Engineer: Which surface of the target does this binder cover? The target is a DUF3168 domain-containing protein from Paracoccaceae, and the design is an 81-residue minibinder.

Target sequence: MSYQSAAALQAALFTQLSADAVLAALLPDGIFDAPPPGTPQGSYCVIGAESVIDRSDSSGPGAEHRVEFCVVSDASGFATAKAAAARISQILPDTQPALSTGRVVAIWFHEARARRLEGGAVRRIDLKFRIRIEG

Starting design: SKELERRFNAVAKEIQDIIDSPDASSDEAKFKLYLLYIRLVEIVLQMPISSERRKRFKKILAEFKDEANELDDKLEEKRSQ

Analyst: The binder's three helices lie across two alanine-rich helical stretches of the target and the loops beside them. All structures and outcomes here are model predictions, so experiments might show something different.

Engineer: Can I order F8Y with R53L and F64L without worrying about losing binding?

Analyst: No, predicted binding drops sharply. In the starting binder, Phe8 rests on target Pro28, Arg53 hydrogen-bonds to that proline's backbone, and Phe64 covers target Ala21, Val22 and Ala25. Leucine cannot make arginine's hydrogen bond, but the variant has no reliable placement, and no single edit can be blamed.

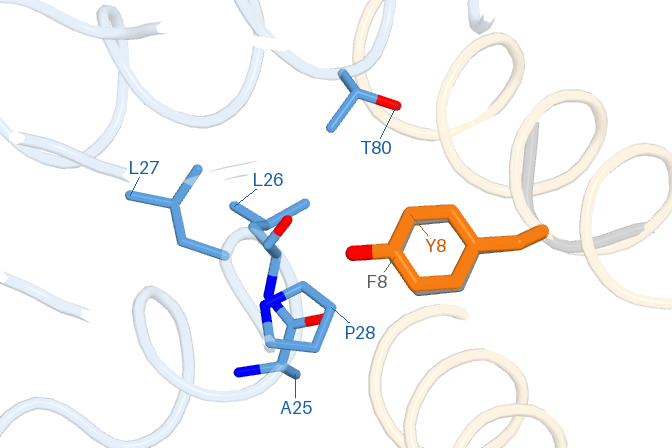
F8Y overlaid on the earlier pose near target Ala25, Leu26 and Pro28, with the old side chain gray, the new one orange and target residues blue. These views use one predicted model apiece and draw its polar contacts as dashes; the text counts only contacts that most of the models share.

Engineer: Characterise the binding outcome of R53E, I60F and E63D.

Analyst: Severely impaired binding is predicted. Binder Arg53 donates a hydrogen bond to target Pro28, which glutamate cannot do, while binder Ile60 sits on target Ala21 and binder Glu63 only grazes it. The missing donor or the bulkier ring may matter, but the new geometry is too uncertain to tell.

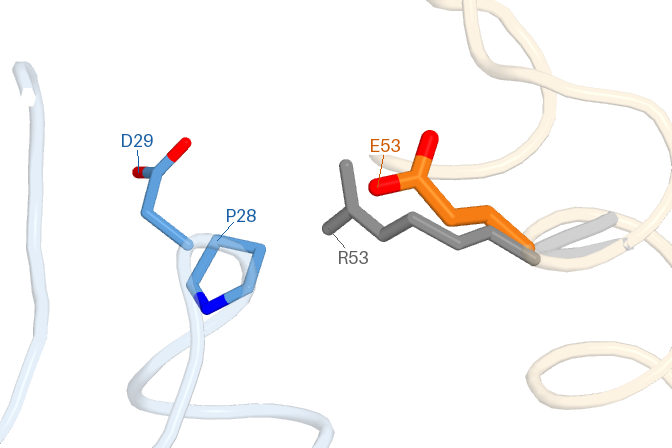
R53E overlaid on the earlier pose, beside target Pro28 and Asp29.

Engineer: Would you keep the V44I, F64L variant or drop it?

Analyst: Drop it; modelled binding suffers badly. Binder Val44 meets target Pro28, and binder Phe64 covers the patch around target Val22. Both edits preserve hydrophobic character, yet no dependable complex emerges, and the contacts don't explain why.

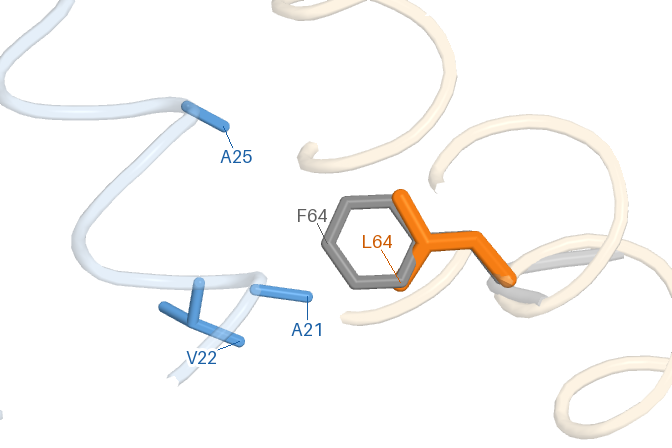
F64L overlaid on the earlier pose, beside target Ala21, Val22 and Ala25.

Engineer: Quick sanity check on N9Y with K13H: gain, loss, or wash?

Analyst: A large predicted loss. Binder Asn9 only brushes target Ala75, Ser76 and Thr80, as binder Lys13 does target Ala79. Rings may fit poorly along this edge, though the variant's position is too uncertain to confirm that.

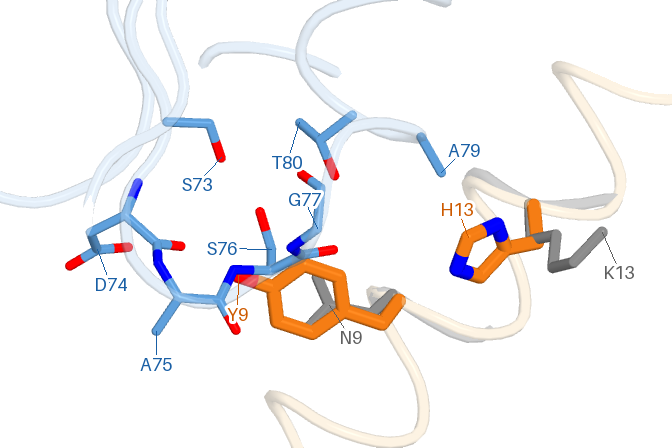
N9Y and K13H overlaid on the earlier pose, near target Ala75, Ser76, Ala79 and Thr80.

Engineer: Explain whether F8L, R56S and E63L together gain or lose affinity compared with the best design so far.

Analyst: They lose a great deal of predicted affinity, so the starting design stands. The edits remove binder Phe8's ring from target Pro28, replace binder Arg56, which hydrogen-bonds to the backbone of target Ser18, and take away a charge near target Ala21. No trustworthy pose results, and their effects can't be separated.

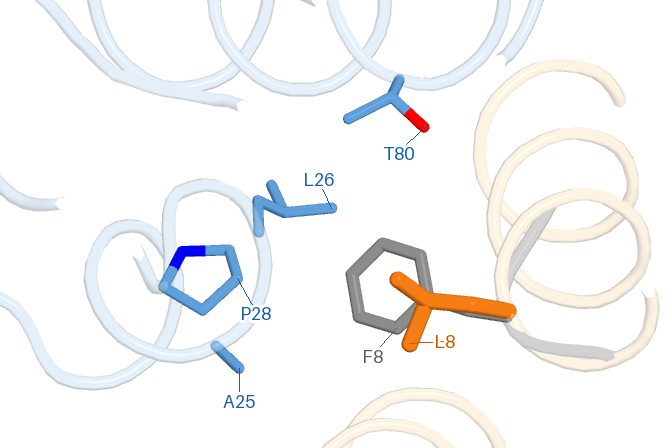
F8L overlaid on the earlier pose, near target Ala25, Leu26, Pro28 and Thr80.

Engineer: Can I order F8Y with Q16L and R56F without losing binding?

Analyst: Yes, binding is expected to improve greatly, and all three edits carry forward. Binder Tyr8 stays on target Pro28 and adds hydrogen bonds to the backbone of target Ala25 and Leu26. Binder Leu16 meets target Ala79 and Lys82, as glutamine did, while binder Phe56 trades the bond to target Ser18 for packing on target Ala24.

Nonpolar side chains plausibly suit these alanines, but the credit belongs to the set. F8Y also appears in the first trial, so it doesn't guarantee a gain.

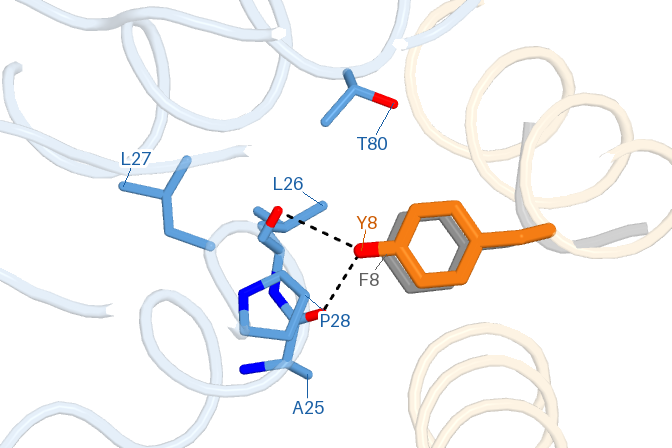
F8Y beside target Ala25, Leu26, Pro28 and Thr80.

Engineer: Characterise the outcome of F64L on its own.

Analyst: Improved binding is predicted, and the edit is kept. Binder Leu64 holds target Ala21 and Val22 but gives up Ala25. Elsewhere, binder Tyr8, Tyr34 and Tyr37 gain packing on target Thr80, Val22 and Leu26, respectively. The smaller side chain may let the helices settle better. Its two earlier losses come with other edits and a different background, so a losing combination can hide a useful edit.

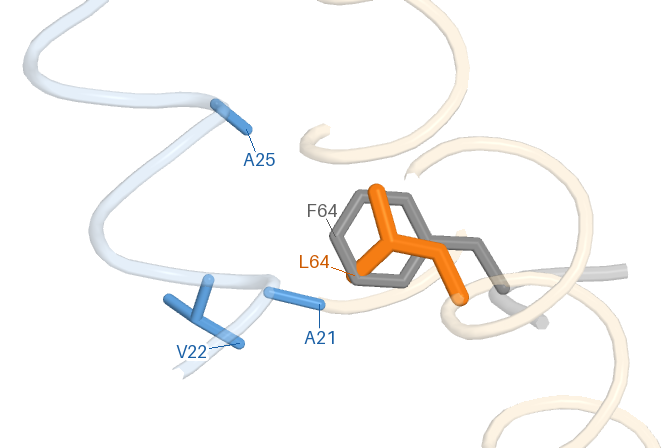
F64L beside target Ala21, Val22 and Ala25.

Engineer: Would you keep or drop I19K with E63R?

Analyst: Drop it; computed binding suffers heavily. Binder Ile19 lies against target Ala83, and binder Glu63 skims target Ala19 and Ala21. Those alanines offer nothing to pair with the new positive charges, but with no credible pose that explanation is tentative.

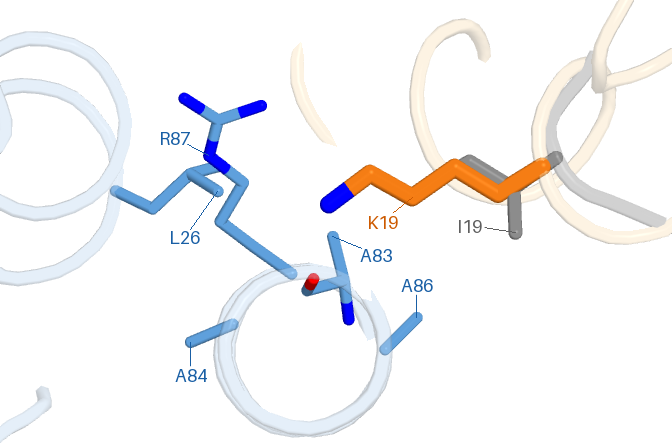
I19K overlaid on the earlier pose, near target Ala83, Ala86 and Arg87.

Engineer: Quick check on Y8F, L16R and Y37L: gain, loss, or wash?

Analyst: A large loss in the prediction, with no settled binding arrangement. Y8F removes the hydroxyl that bonds to target Ala25's backbone. L16R puts a positive charge by target Ala79 and the already positive Lys82, and Y37L shortens a side chain covering target Val22 and Leu26. Any of these could contribute.

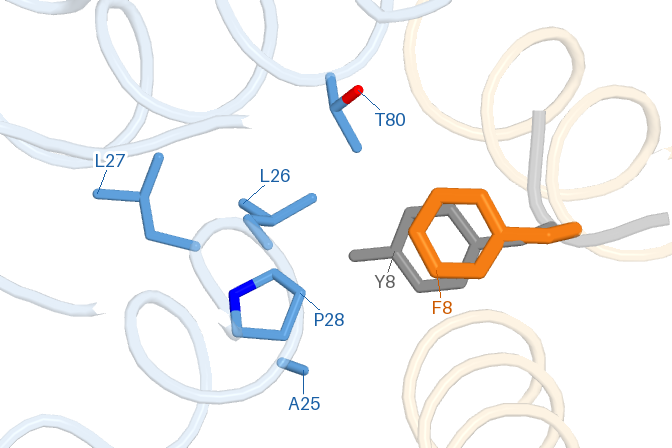
Y8F overlaid on the earlier pose, near target Ala25, Pro28 and Thr80.

Engineer: Does the Y34Q, R53K, E63P variant gain or lose affinity against the best design so far?

Analyst: It loses much of its modelled affinity. Binder Gln34 lacks tyrosine's contact with target Val22, and binder Lys53 only grazes target Pro28, without arginine's hydrogen bond. Binder Pro63 makes no lasting contact and may disturb the third helix. Binder Phe57 picks up target Ala24, but binder Tyr37 and Ile60 let go of target Leu26 and Ala24, respectively.

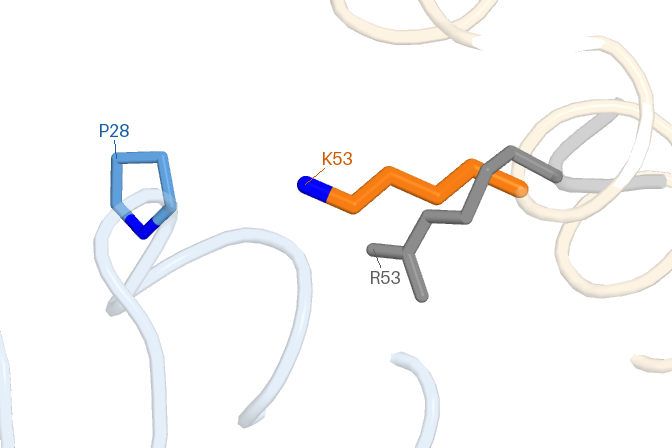
R53K beside target Pro28, with the old binder overlaid on the new pose.

Engineer: Can I safely order A12L with L16Y and F56E?

Analyst: No, predicted binding falls steeply, and the binder docks differently. Binder position 12 moves from target Ala79 and Thr80 to Ser89. Binder position 16 leaves target Ala79 and Lys82 for a patch including Ala85 and Ser89, and binder position 56 leaves target Ala24 for Ala106 and Arg132. The added bulk or charge may not fit the original site.

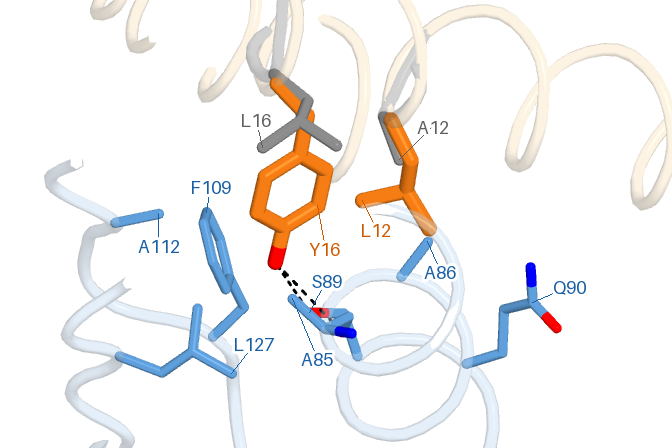
L16Y and A12L near target Ala85, Ala86, Ser89, Ala112 and Leu127, with the old binder overlaid on the new pose.

Engineer: Characterise the binding outcome of F56I with I60K.

Analyst: Strongly impaired, by prediction. Binder Phe56 and Ile60 both cover target Ala24, and the isoleucine also reaches target Ala21. Losing the ring and bringing a charge to these methyl groups could spoil the patch, although the variant can't be placed with confidence.

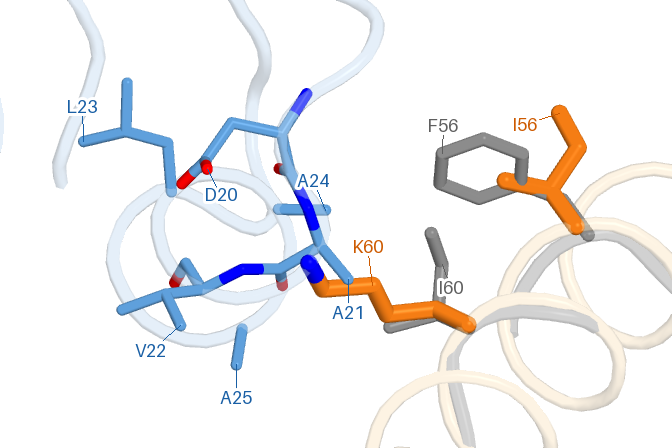
I60K and F56I overlaid on the earlier pose, near target Ala21 and Ala24.

Engineer: Would you keep I60V or drop it?

Analyst: Either way; predicted binding hardly shifts. Binder Val60 still reaches target Ala21 and Ala24, suggesting that isoleucine's extra carbon is dispensable. The best design so far retains Ile60.

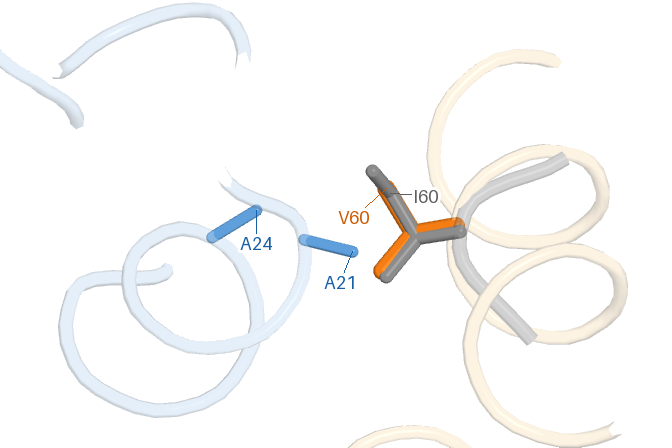
I60V beside target Ala21 and Ala24.

Engineer: Sanity check on A12V: gain, loss, or wash?

Analyst: A predicted loss. Binder Val12 touches target Ala79 and Thr80 just as alanine does, but binder Tyr8 loses its packing on that threonine. The branched side chain probably takes up too much room where the helices approach closely.

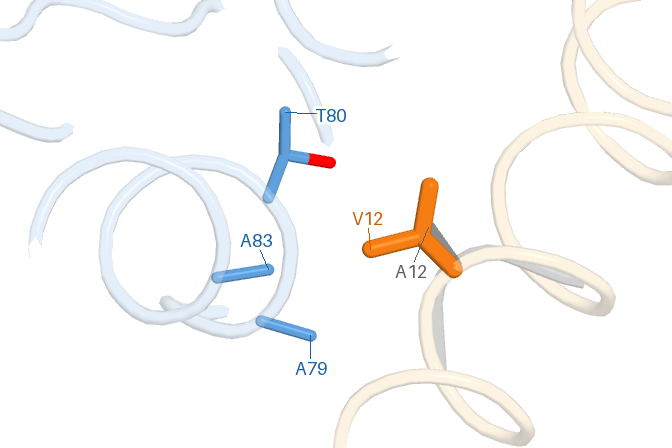
A12V beside target Ala79, Thr80 and Ala83.

Engineer: Explain whether I19D gains or loses affinity.

Analyst: Neither; computed affinity is about the same, and the edit isn't carried forward. Binder Asp19 gives up isoleucine's packing on target Ala83 and just brushes target Ala86, while binder Tyr37 loses target Leu26. Those contacts appear to add little here, and this position tolerates a negative charge.

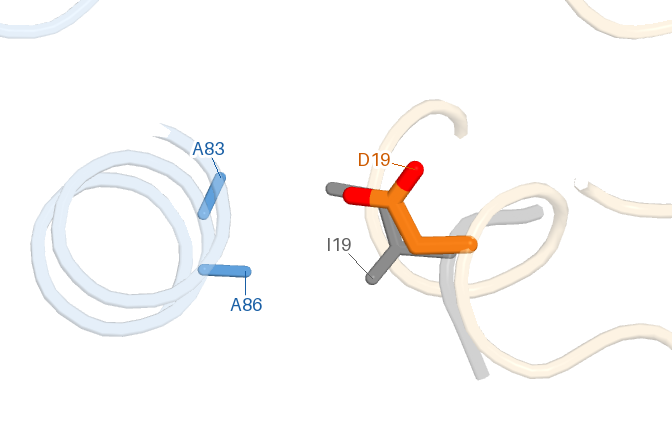
I19D beside target Ala83 and Ala86.

Engineer: Can I order F57L with L64W without worrying about binding?

Analyst: No, binding is expected to drop a long way. Binder Leu57 leaves target Pro28 and only skims nearby alanines, while binder Trp64 stays on target Ala21 and Val22. Binder Val44 and Phe56 gain alanine contacts, but binder Ile19, Tyr34 and Tyr37 lose target Ala83, Val22 and Leu26, respectively. Those tyrosine contacts arrive with F64L, so a large ring may undo that fit, though F57L could be as responsible.

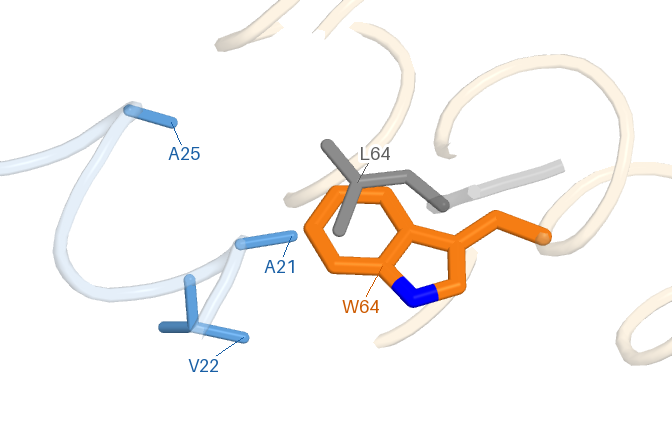
L64W beside target Ala21, Val22 and Ala25.

Engineer: Characterise the outcome of Y8W with I19M.

Analyst: Improved binding is predicted, and both edits carry forward. Binder Trp8 still lies against target Pro28 and Thr80, but hydrogen-bonds to the threonine instead of target Ala25's backbone. Binder Met19 keeps the contact with target Ala83. Binder Val44 also gains packing on target Pro28, and binder Arg53 forms a salt bridge with target Asp29. This trial alone can't divide the credit.

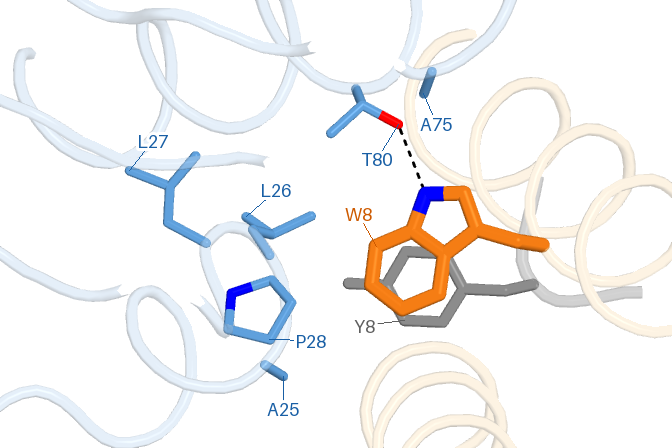
Y8W beside target Ala25, Pro28 and Thr80.

Engineer: Would you keep or drop W8Y?

Analyst: Drop it; modelled binding suffers. Binder Tyr8 bonds to the backbone of target Ala25 and Leu26 but lacks the hydrogen bond to target Thr80, and binder Asn9 and Ala12 lose target Ser76 and Ala79, respectively. With binder Met19 unchanged, this isolates tryptophan's advantage. Its broad ring and NH donor may bridge the two target stretches better.

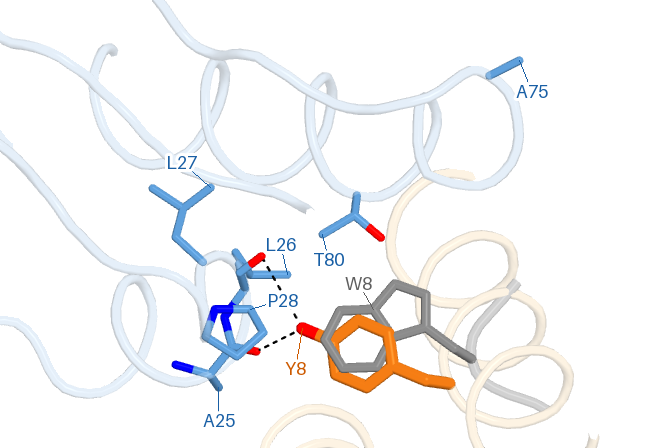
W8Y beside target Ala25, Leu26, Pro28 and Thr80.

Engineer: Quick check on K13R, M19R and R53L: gain, loss, or wash?

Analyst: A large predicted loss, leaving no convincing pose. Leucine can supply neither binder Arg53's hydrogen bond to target Pro28 nor its salt bridge with target Asp29. The new arginines replace binder Lys13, which grazes target Ala79, and binder Met19, which rests on target Ala83, so they may share the blame.

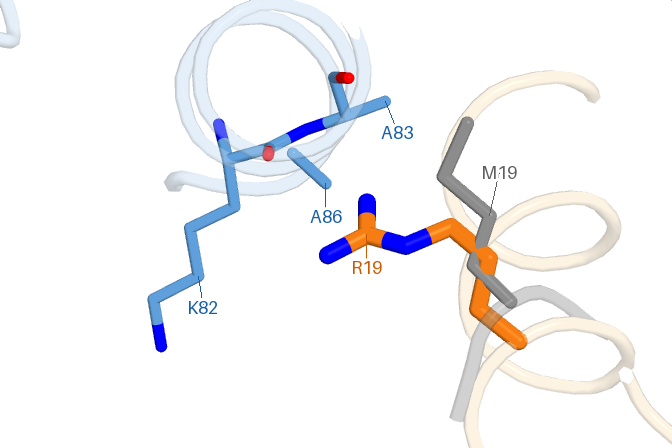
M19R overlaid on the earlier pose, near target Lys82, Ala83 and Ala86.

Engineer: Which design comes out best overall?

Analyst: The one carrying F8W, Q16L, I19M, R56F and F64L. It is predicted to bind far better than the start, and its interface is modelled with confidence.

Final design: SKELERRWNAVAKEILDIMDSPDASSDEAKFKLYLLYIRLVEIVLQMPISSERRKFFKKILAELKDEANELDDKLEEKRSQ

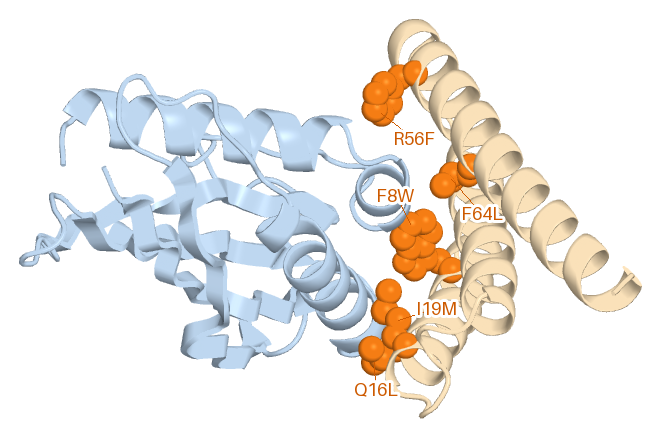
The whole final complex, with the target pale blue, the binder pale orange and side chains that differ from the start as orange spheres.

Engineer: What does this target want from a binder?

Analyst: The predictions favor a mostly nonpolar face, sized to fit the target's alanines, with a few well-placed polar groups. Single edits give the firmest evidence. At binder position 8, tryptophan spanning target Pro28 and Thr80 beats tyrosine. At binder position 12, alanine beats valine against target Ala79, and at binder position 64, leucine beats phenylalanine over target Ala21 and Val22.

Binder Leu16, on target Ala79 and Lys82, and binder Phe56, on target Ala24, are supported only as part of a group. Binder Arg53 looks worth keeping for its bonds to target Pro28 and Asp29, since every variant replacing it fares far worse, though each has other edits too. Binder Tyr34, Tyr37, Leu40, Val41, Val44 and Phe57 complete the hydrophobic cover from target Val22 to Pro28. There is latitude at binder position 60, which accepts isoleucine or valine, and at binder position 19, which accepts isoleucine, methionine or aspartate.

The predictions argue against extra bulk at binder positions 12 and 64. Less certainly, because the evidence comes from combined edits, they favor avoiding rings at binder positions 9 and 13, positive charges at 16, 19 and 60, and proline in the third helix.